Antibody variants against a Pasteurellaceae toxin

The target is a toxin from Pasteurellaceae, or possibly one domain of it: MYKLSAQALRDQEKLFRYSISQFGVQQTESYFADLKHILNLLADFPTMGTSAEYIRGGLRMHTHQSHTIYYRIKADHIFIVRILHNQMNHKRYI

The starting antibody Fv has a heavy chain (HC) and a light chain (LC), each numbered sequentially: VH: QITLKESGPTLVKPTQTLTLTCTFSGFSMSDIAEVVSWIRQPPGKALEWLASIYNNDEKYNNPSLKSRLTVTKDTSKNQVVLTMTNMDPVDTATYYCARVQAGFLSGSYFAVWGQGTLVTVSS VL: DIQMTQSPSSLSTSVGDRVTITCRASQGIISNLAWYQQKPGKAPKLLIYAASTLDSGVASRFSGSGSGTDFTFTISSLQPEDVATYFCQQAVIPPYTFGQGTKLEIK

Predicted starting complex, target first:
């Protein structure tokens, strides 16, 4: 299973608002469905992402289309730290 | 077992400030991803979300009431406090606190509610 | 803000009947919708989240379906203890908003 940090919850809300404004409802729903699938895969296979140790110890990442998911592996779940657009300076926002 | 209970005054005069305390047990605001919200229900009307406070002290207020609402927490006492200024008779409602369950694409929903407290605003 | 519209506003039916309540969002909310039951004088109780997932301990006669803007709540066989008002809630973005409610009664 996965749990979101407060910042990751904010990230998804900002993404939803931006995507609606730029691409409309249908395309936003499709992209969010894809992201949900990826999160579930990461929860089932926590090591499928790659190391982001260069940012923070214990941090992992997985890039899907326009966004990178940063997470940590916990005993019984993955903890989603951030969901950031690929064009952002990720070190600055982690 | 998770429980929440609202406490505070039941009668407030117009223009006064309302302060309500939510005291809870079965979880801690020191726990990761915990969120507590305030929701109200005017008699016979729909529920209205007021504000949320996260374990990391981030806060969201309903924009329709934004300048009137302050939400704070005391993690050691398992308490969340709502302050609402300049009360008006239209603010008469039952006020609830609730524990939020949140996740990506499952959204934010109110999993466990307090019993509620009726606050009447009248002269 | 995302407006939530329920239909019908009230419903009177018999024990054992199938009950259907609909909820429409003013814009797409994916499947981020919850259903609540509220009995008179009581706090709301969560029944369904993520449009179709039953909360723990909720009877299997309750179900939900839908995505996007159109959602349905169903009681497969109405029981006497199901007399209540039912609300939907969009859970996707603040401000979180609720339907106006559907009052369910037994004839």
């Amino acid at each position: 299973m996965y749990k979101l940090s407060a910042q990751a919850l904010r990230d998804q809300e900002k993404l939803f608002r931006y995507s609606i404004s730029q691409f409309g409802v249908q395309q936003t729903e499709s992209y969010f469905a894809d992201l949900k699938h990826i999160l579930n895969l990461l929860a089932d296979f926590p090591t499928m992402g790659t190391s982001a140790e260069y940012i923070r110890g214990g941090l992992r990442m997985h890039t899907h289309q326009s966004h990178t998911i940063y997470y940590r592996i916990k005993a019984d779940h993955i903890f989603i730290v951030r969901i950031l657009h690929n064009q952002m300076n990720h070190k600055r926002y982690i | 077992q998770i429980t929440l209970k609202e406490s505070g005054p039941t009668l407030v005069k117009p223009t006064q400030t309302l302060t309500l305390t939510c005291t809870f047990s079965g979880f801690s605001m020191s726990d990761i991803a915990e969120v507590v919200s305030w929701i109200r229900q005017p008699p016979g009307k729909a529920l209205e979300w007021l504000a949320s406070i996260y374990n990391n002290d981030e806060k969201y207020n309903n924009p329709s009431l934004k300048s009137r609402l302050t939400v704070t927490k005391d993690t050691s006492k398992n308490q969340v406090v709502l302050t609402m200024t300049n009360m008006d008779p239209v603010d008469t409602a039952t006020y609830y606190c609730a524990r939020v369950q949140a996740g990506f694409l499952s959204g934010s929903y109110f999993a466990v509610w307090g019993q509620g407290t009726l606050v009447t605003v009248s002269s | 803000d995302i407006q939530m519209t329920q239909s019908p506003s009230s419903l009177s039916t018999s024990v054992g009947d199938r009950v259907t309540i609909t909820c429409r969002a003013s814009q797409g909310i994916i499947s981020n919708l919850a259903w609540y039951q509220q009995k008179p004088g009581k706090a709301p109780k969560l029944l369904i989240y993520a449009a179709s997932t039953l909360d723990s301990g909720v009877a299997s006669r309750f179900s939900g379906s839908g995505s996007g803007t159109d959602f349905t709540f169903t009681i497969s066989s109405l029981q006497p203890e199901d007399v209540a008002t039912y609300f939907c809630q969009q859970a996707v973005i603040p401000p979180y908003t609720f339907g106006q409610g559907t009052k369910l009664e037994i004839k």

All structures and binding effects described here are computed predictions, not measurements.

If the binder is given phenylalanine in place of LC Ile30, it is predicted to bind the target worse. The isoleucine, in CDR-L1, rests against target Phe16 and Phe32, whereas the mutant cannot be placed reliably. A rigid ring may be too bulky here, though the uncertain structure cannot confirm this. The starting design remains the parent sequence, the best so far and the basis of the next mutant.

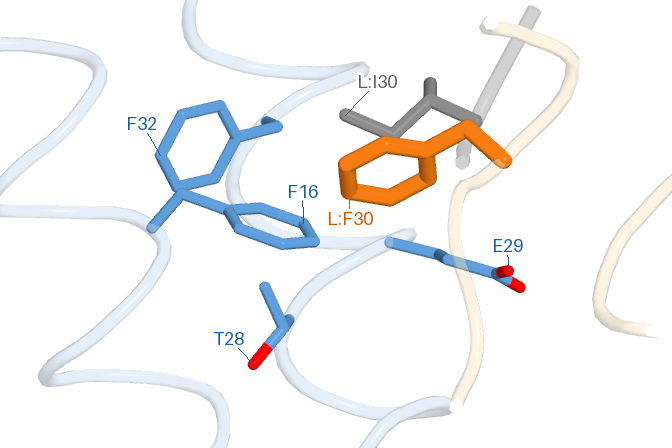
Phenylalanine in place of LC Ile30 is shown with target Phe16, Glu29 and Phe32, with the old side chain gray, the new one orange and target residues blue. Dashes in these pictures mark polar contacts in a single prediction; some don't hold up in repeat predictions, and the text doesn't count them.

Aspartate in place of HC Asn56 makes the antibody bind better, by prediction. In CDR-H2, the asparagine only grazes target Ala6. Aspartate is similar in size but negatively charged, and its new salt bridge to target Arg10 probably explains the gain. HC Tyr54 trades target Leu9 for that arginine, HC Glu58 also settles against it, and the HC Gly103 backbone hydrogen-bonds to target Gln12. The edit enters the parent sequence.

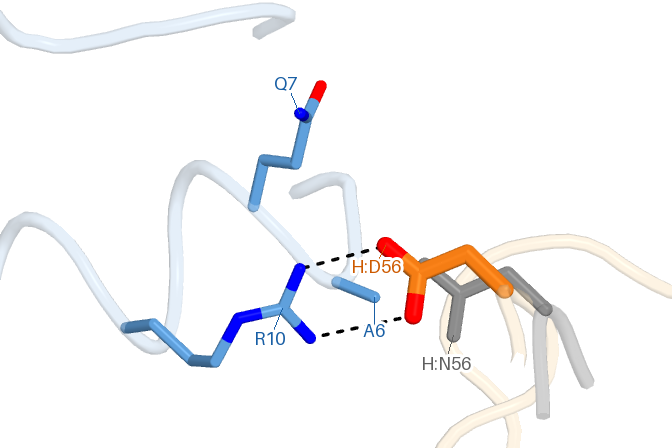
Aspartate in place of HC Asn56 is shown with target Ala6, Gln7 and Arg10.

Glutamine in place of HC Phe104, compared with the parent sequence, is predicted to reduce affinity. This CDR-H3 ring sits in a largely hydrophobic pocket lined by target Leu4, Gln12, Phe32, Leu35, Lys36, Leu39 and Ile83. The mutant has no dependable modelled arrangement, but a polar amide is presumably a poor substitute among so many nonpolar groups. Phenylalanine stays.

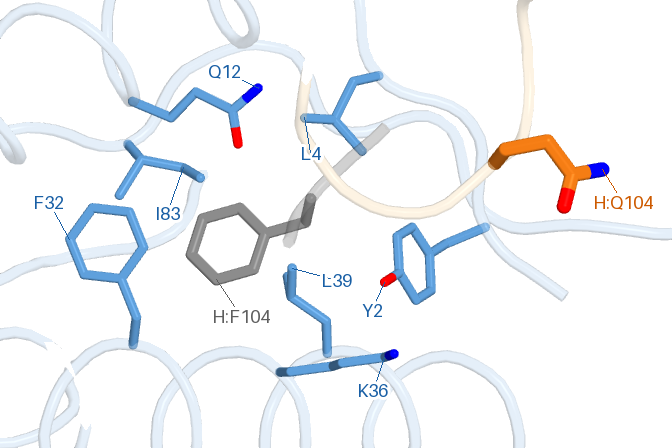
Glutamine in place of HC Phe104 is laid onto the earlier pose, among target residues including Leu4, Phe32, Leu39 and Ile83.

The change to tyrosine in place of HC Phe104 is expected to hurt binding. Tyrosine adds only a hydroxyl, yet it loses the pocket contacts and merely brushes target Met1, Tyr2 and Leu4. Other contacts shift too: HC Leu105 leaves target Phe32, while HC Ile32 gains target Ser5 and Ala6. The pocket seems to tolerate polar groups poorly, which also fits the glutamine result. The edit is dropped.

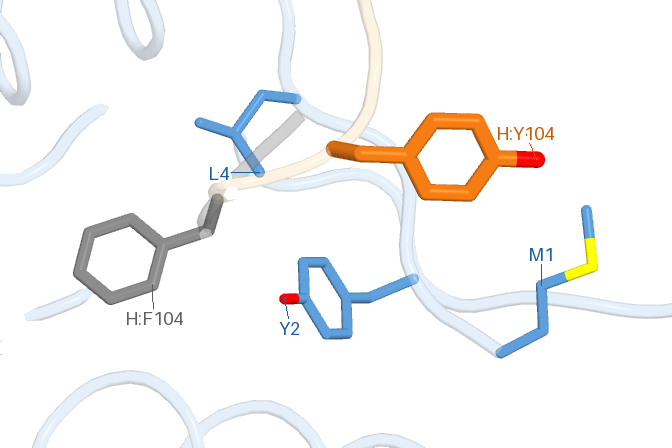
Tyrosine in place of HC Phe104 is shown with target Met1, Tyr2 and Leu4, with the old binder laid onto the new pose.

Given valine in place of HC Ile32, the binder is expected to bind about as well as before. Both side chains lean on target Phe79 from CDR-H1, so the extra carbon of isoleucine appears to add little. The parent sequence is unchanged.

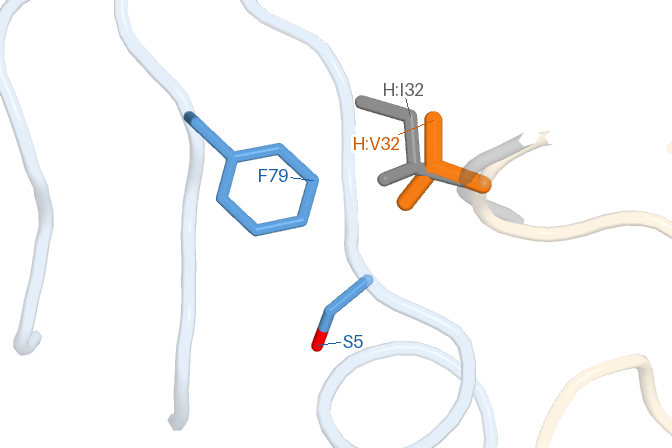
Valine in place of HC Ile32 is shown with target Ser5 and Phe79.

Serine in place of LC Pro94 makes for better predicted binding. The CDR-L3 proline lies against target Glu13 and makes a backbone hydrogen bond to target Arg17. Serine keeps that bond and adds a backbone bond to target Glu13, against which LC Tyr96 now also packs. Proline lacks a backbone NH, so restoring this donor is a plausible reason for the gain. The edit is carried forward.

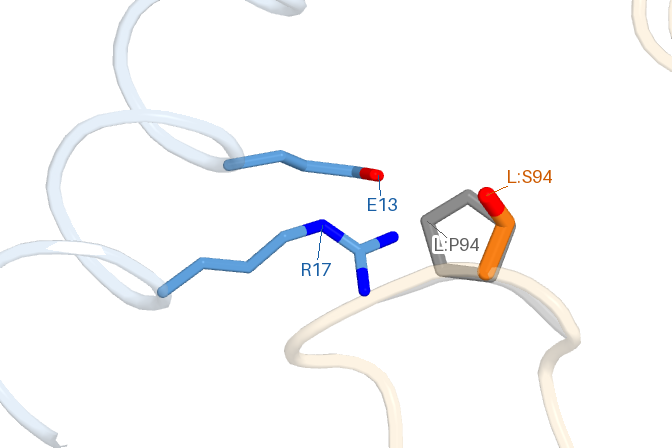
Serine in place of LC Pro94 is shown with target Glu13 and Arg17.

Threonine in place of HC Tyr54 is predicted to roughly preserve the affinity of the parent sequence. The smaller CDR-H2 residue still meets target Ala6 but no longer reaches target Arg10. That arginine switches its salt bridge from HC Asp56 to HC Glu58 and gains a hydrogen bond from LC Ser94, which may offset contacts lost here and in CDR-H3. Tyrosine is retained.

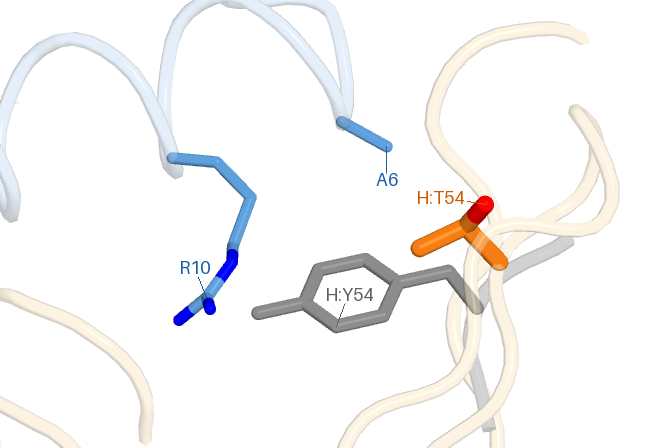
Threonine in place of HC Tyr54 is shown with target Ala6 and Arg10.

The change to phenylalanine in place of LC Ile93 is about neutral for modelled binding. From CDR-L3, isoleucine touches target Glu13, Phe16 and Arg17. The ring keeps the charged neighbours but loses target Phe16, which HC Leu105 picks up, perhaps in compensation. The parent sequence keeps isoleucine.

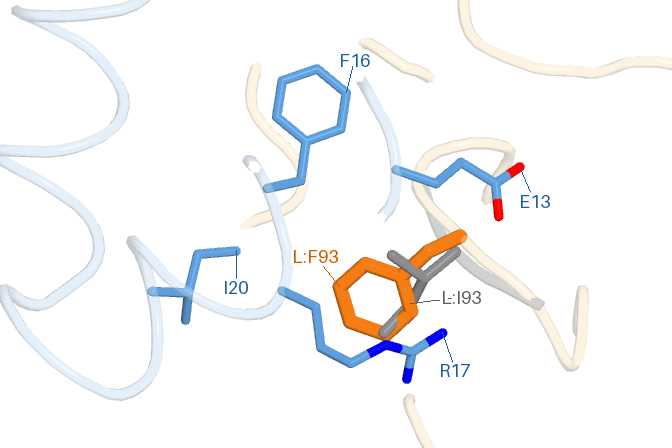
Phenylalanine in place of LC Ile93 is shown with target Glu13, Phe16, Arg17 and Ile20.

If the binder receives arginine in place of HC Ala102, it is expected to bind worse. Either CDR-H3 residue contacts target Leu9, and the mutant even adds a backbone hydrogen bond from HC Leu105 to target Gln12, so the contacts do not explain the loss. A long, charged side chain may be costly beside a leucine. Alanine stays.

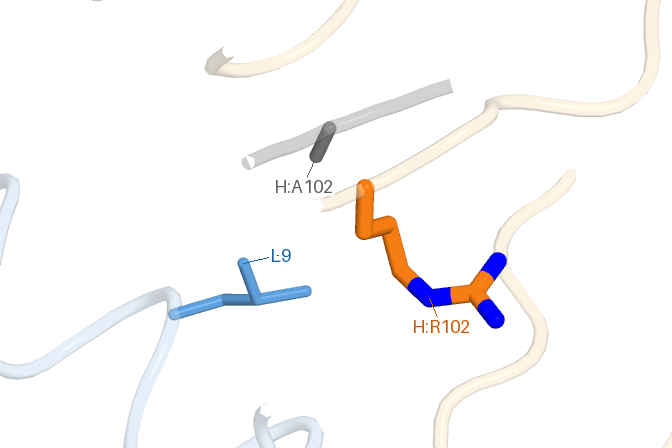
Arginine in place of HC Ala102 is shown with target Leu9.

Arginine in place of LC Gly28 makes the computed binding worse. The CDR-L1 glycine only skims target Phe16, Ile20 and Val25, while arginine lies against target Val25 and forms a salt bridge with target Glu29. These contacts look favorable, although LC Tyr96 loses its packing on target Glu13. Perhaps the loop needs the backbone freedom of glycine more than it needs a salt bridge. The edit is set aside.

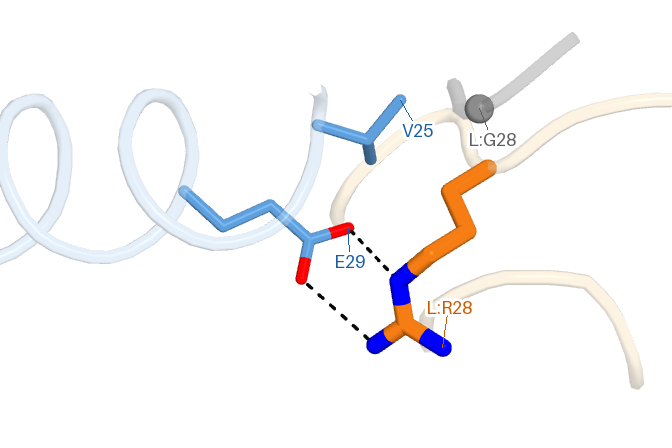
Arginine in place of LC Gly28 is shown with target Val25 and Glu29.

Aspartate in place of HC Ile32, compared with the parent sequence, is predicted to enhance affinity. It keeps the contact with target Phe79, adds target Ser5 and hydrogen-bonds to the backbone of target Ala6. That alanine lies at the start of a helix, where free NH groups suit a carboxylate. Neither isoleucine nor valine has a side chain able to accept such a bond, which may explain why they rank alike. Aspartate joins the parent sequence.

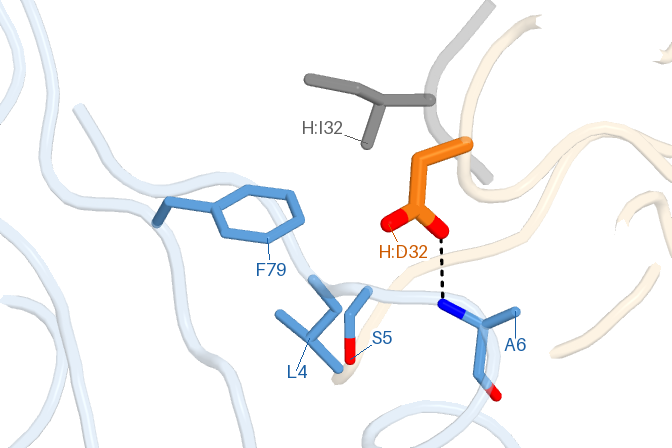
Aspartate in place of HC Ile32 is shown with target Leu4, Ser5, Ala6 and Phe79.

Putting tryptophan in place of HC Glu58 hurts predicted binding. Both CDR-H2 residues lie against target Arg10, but tryptophan removes a negative charge beside it. Despite some gains elsewhere, HC Phe104 loses its contact with target Gln12 and HC Leu105 its contact with target Lys36. Either the lost charge or the altered packing could be responsible. Glutamate is retained.

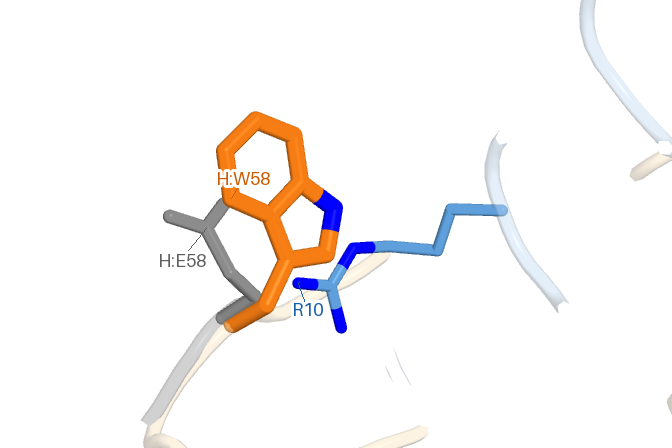
Tryptophan in place of HC Glu58 is shown with target Arg10.

With aspartate in place of HC Asn55, the binder is predicted to bind worse. The CDR-H2 asparagine has only a glancing contact with target Ala6, and aspartate finds no lasting partner. Meanwhile HC Asp32 leaves target Ser5 and Ala6 for target Lys74 and His77, and HC Tyr54 loses target Arg10. Repulsion among the clustered acidic residues may drive this rearrangement. The edit is not kept.

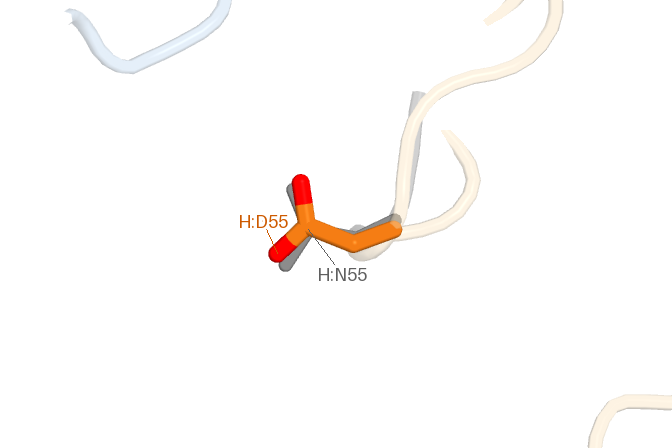
Aspartate in place of HC Asn55 is shown with the old binder laid onto the new pose and no target residue near enough to draw.

Phenylalanine in place of LC Ser94 leaves predicted binding about the same. The backbone hydrogen bonds to target Glu13 and Arg17 persist, and the new residue also packs against that glutamate. Such different side chains faring alike suggests that the advantage over proline lies in the backbone. Serine stays.

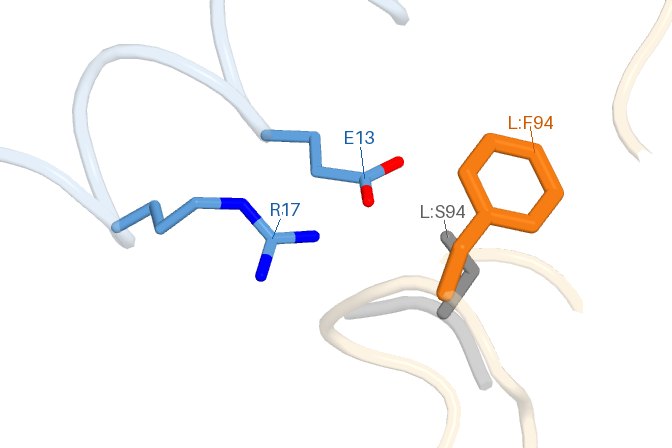
Phenylalanine in place of LC Ser94 is shown with target Glu13 and Arg17.

Histidine in place of LC Tyr96 is predicted to keep affinity near that of the parent sequence. The CDR-L3 tyrosine touches and hydrogen-bonds to target Glu13, whereas histidine makes no consistent contact. LC Ser94 gains a hydrogen bond to the same glutamate, possibly covering the loss. The parent sequence keeps tyrosine.

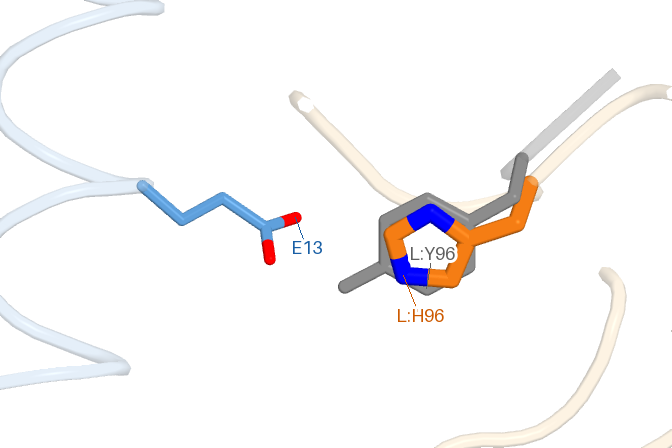
Histidine in place of LC Tyr96 is shown with target Glu13.

The change to arginine in place of HC Tyr109 is predicted to help binding. Neither residue at this CDR-H3 position holds a contact with the target. The HC Leu105 backbone gains a hydrogen bond to target Gln12, but that bond also appears in mutants that fare the same or worse, so the contacts leave the gain unexplained. An indirect effect on loop shape or charge is possible. The edit is kept.

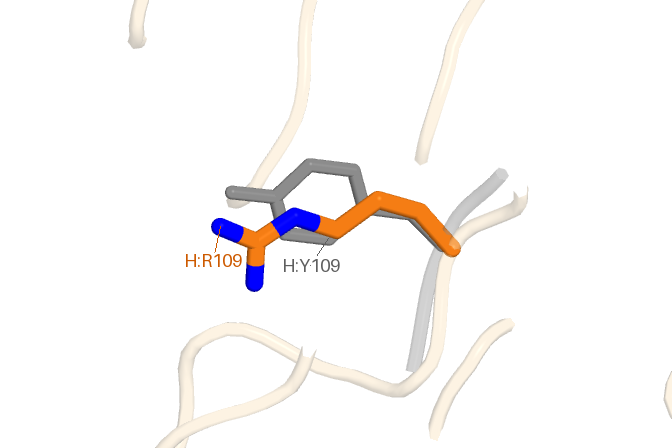
Arginine in place of HC Tyr109 is shown with no target residue near enough to draw.

The best design of the series carries HC Asp32, HC Asp56, HC Arg109 and LC Ser94. It is predicted to bind far better than the start, and its interface is modelled with confidence.

Its sequence is: VH: QITLKESGPTLVKPTQTLTLTCTFSGFSMSDDAEVVSWIRQPPGKALEWLASIYNDDEKYNNPSLKSRLTVTKDTSKNQVVLTMTNMDPVDTATYYCARVQAGFLSGSRFAVWGQGTLVTVSS VL: DIQMTQSPSSLSTSVGDRVTITCRASQGIISNLAWYQQKPGKAPKLLIYAASTLDSGVASRFSGSGSGTDFTFTISSLQPEDVATYFCQQAVISPYTFGQGTKLEIK

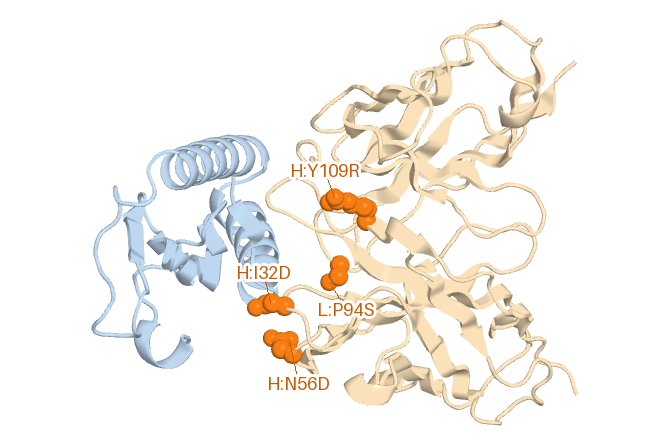
The whole final complex is shown with the target pale blue, the binder pale orange and the side chains that differ from the start as orange spheres.

Against this target, the predictions favor a hydrophobic core with well-placed polar partners around it. HC Phe104 fills the pocket around target Leu4, Phe32, Leu35, Leu39 and Ile83, with HC Leu105 beside it, while the aliphatic LC Ile30, Val92 and Ile93 cover target Phe16. Acidic side chains are favored at HC 56 and 58, facing target Arg10, and at HC 32, facing the backbone of target Ala6. LC 94 does best with a residue whose backbone can bond to target Glu13 as well as Arg17, and arginine is preferred to tyrosine at HC 109 for reasons that remain unclear. HC 54, LC 93 and LC 96 tolerate the replacements tried.

The predictions disfavor polar groups at HC 104, phenylalanine at LC 30, arginine at the small residues HC 102 and LC 28, tryptophan at HC 58 and a further acid at HC 55. An added charge or contact is best judged together with what it may disturb in the rest of the interface.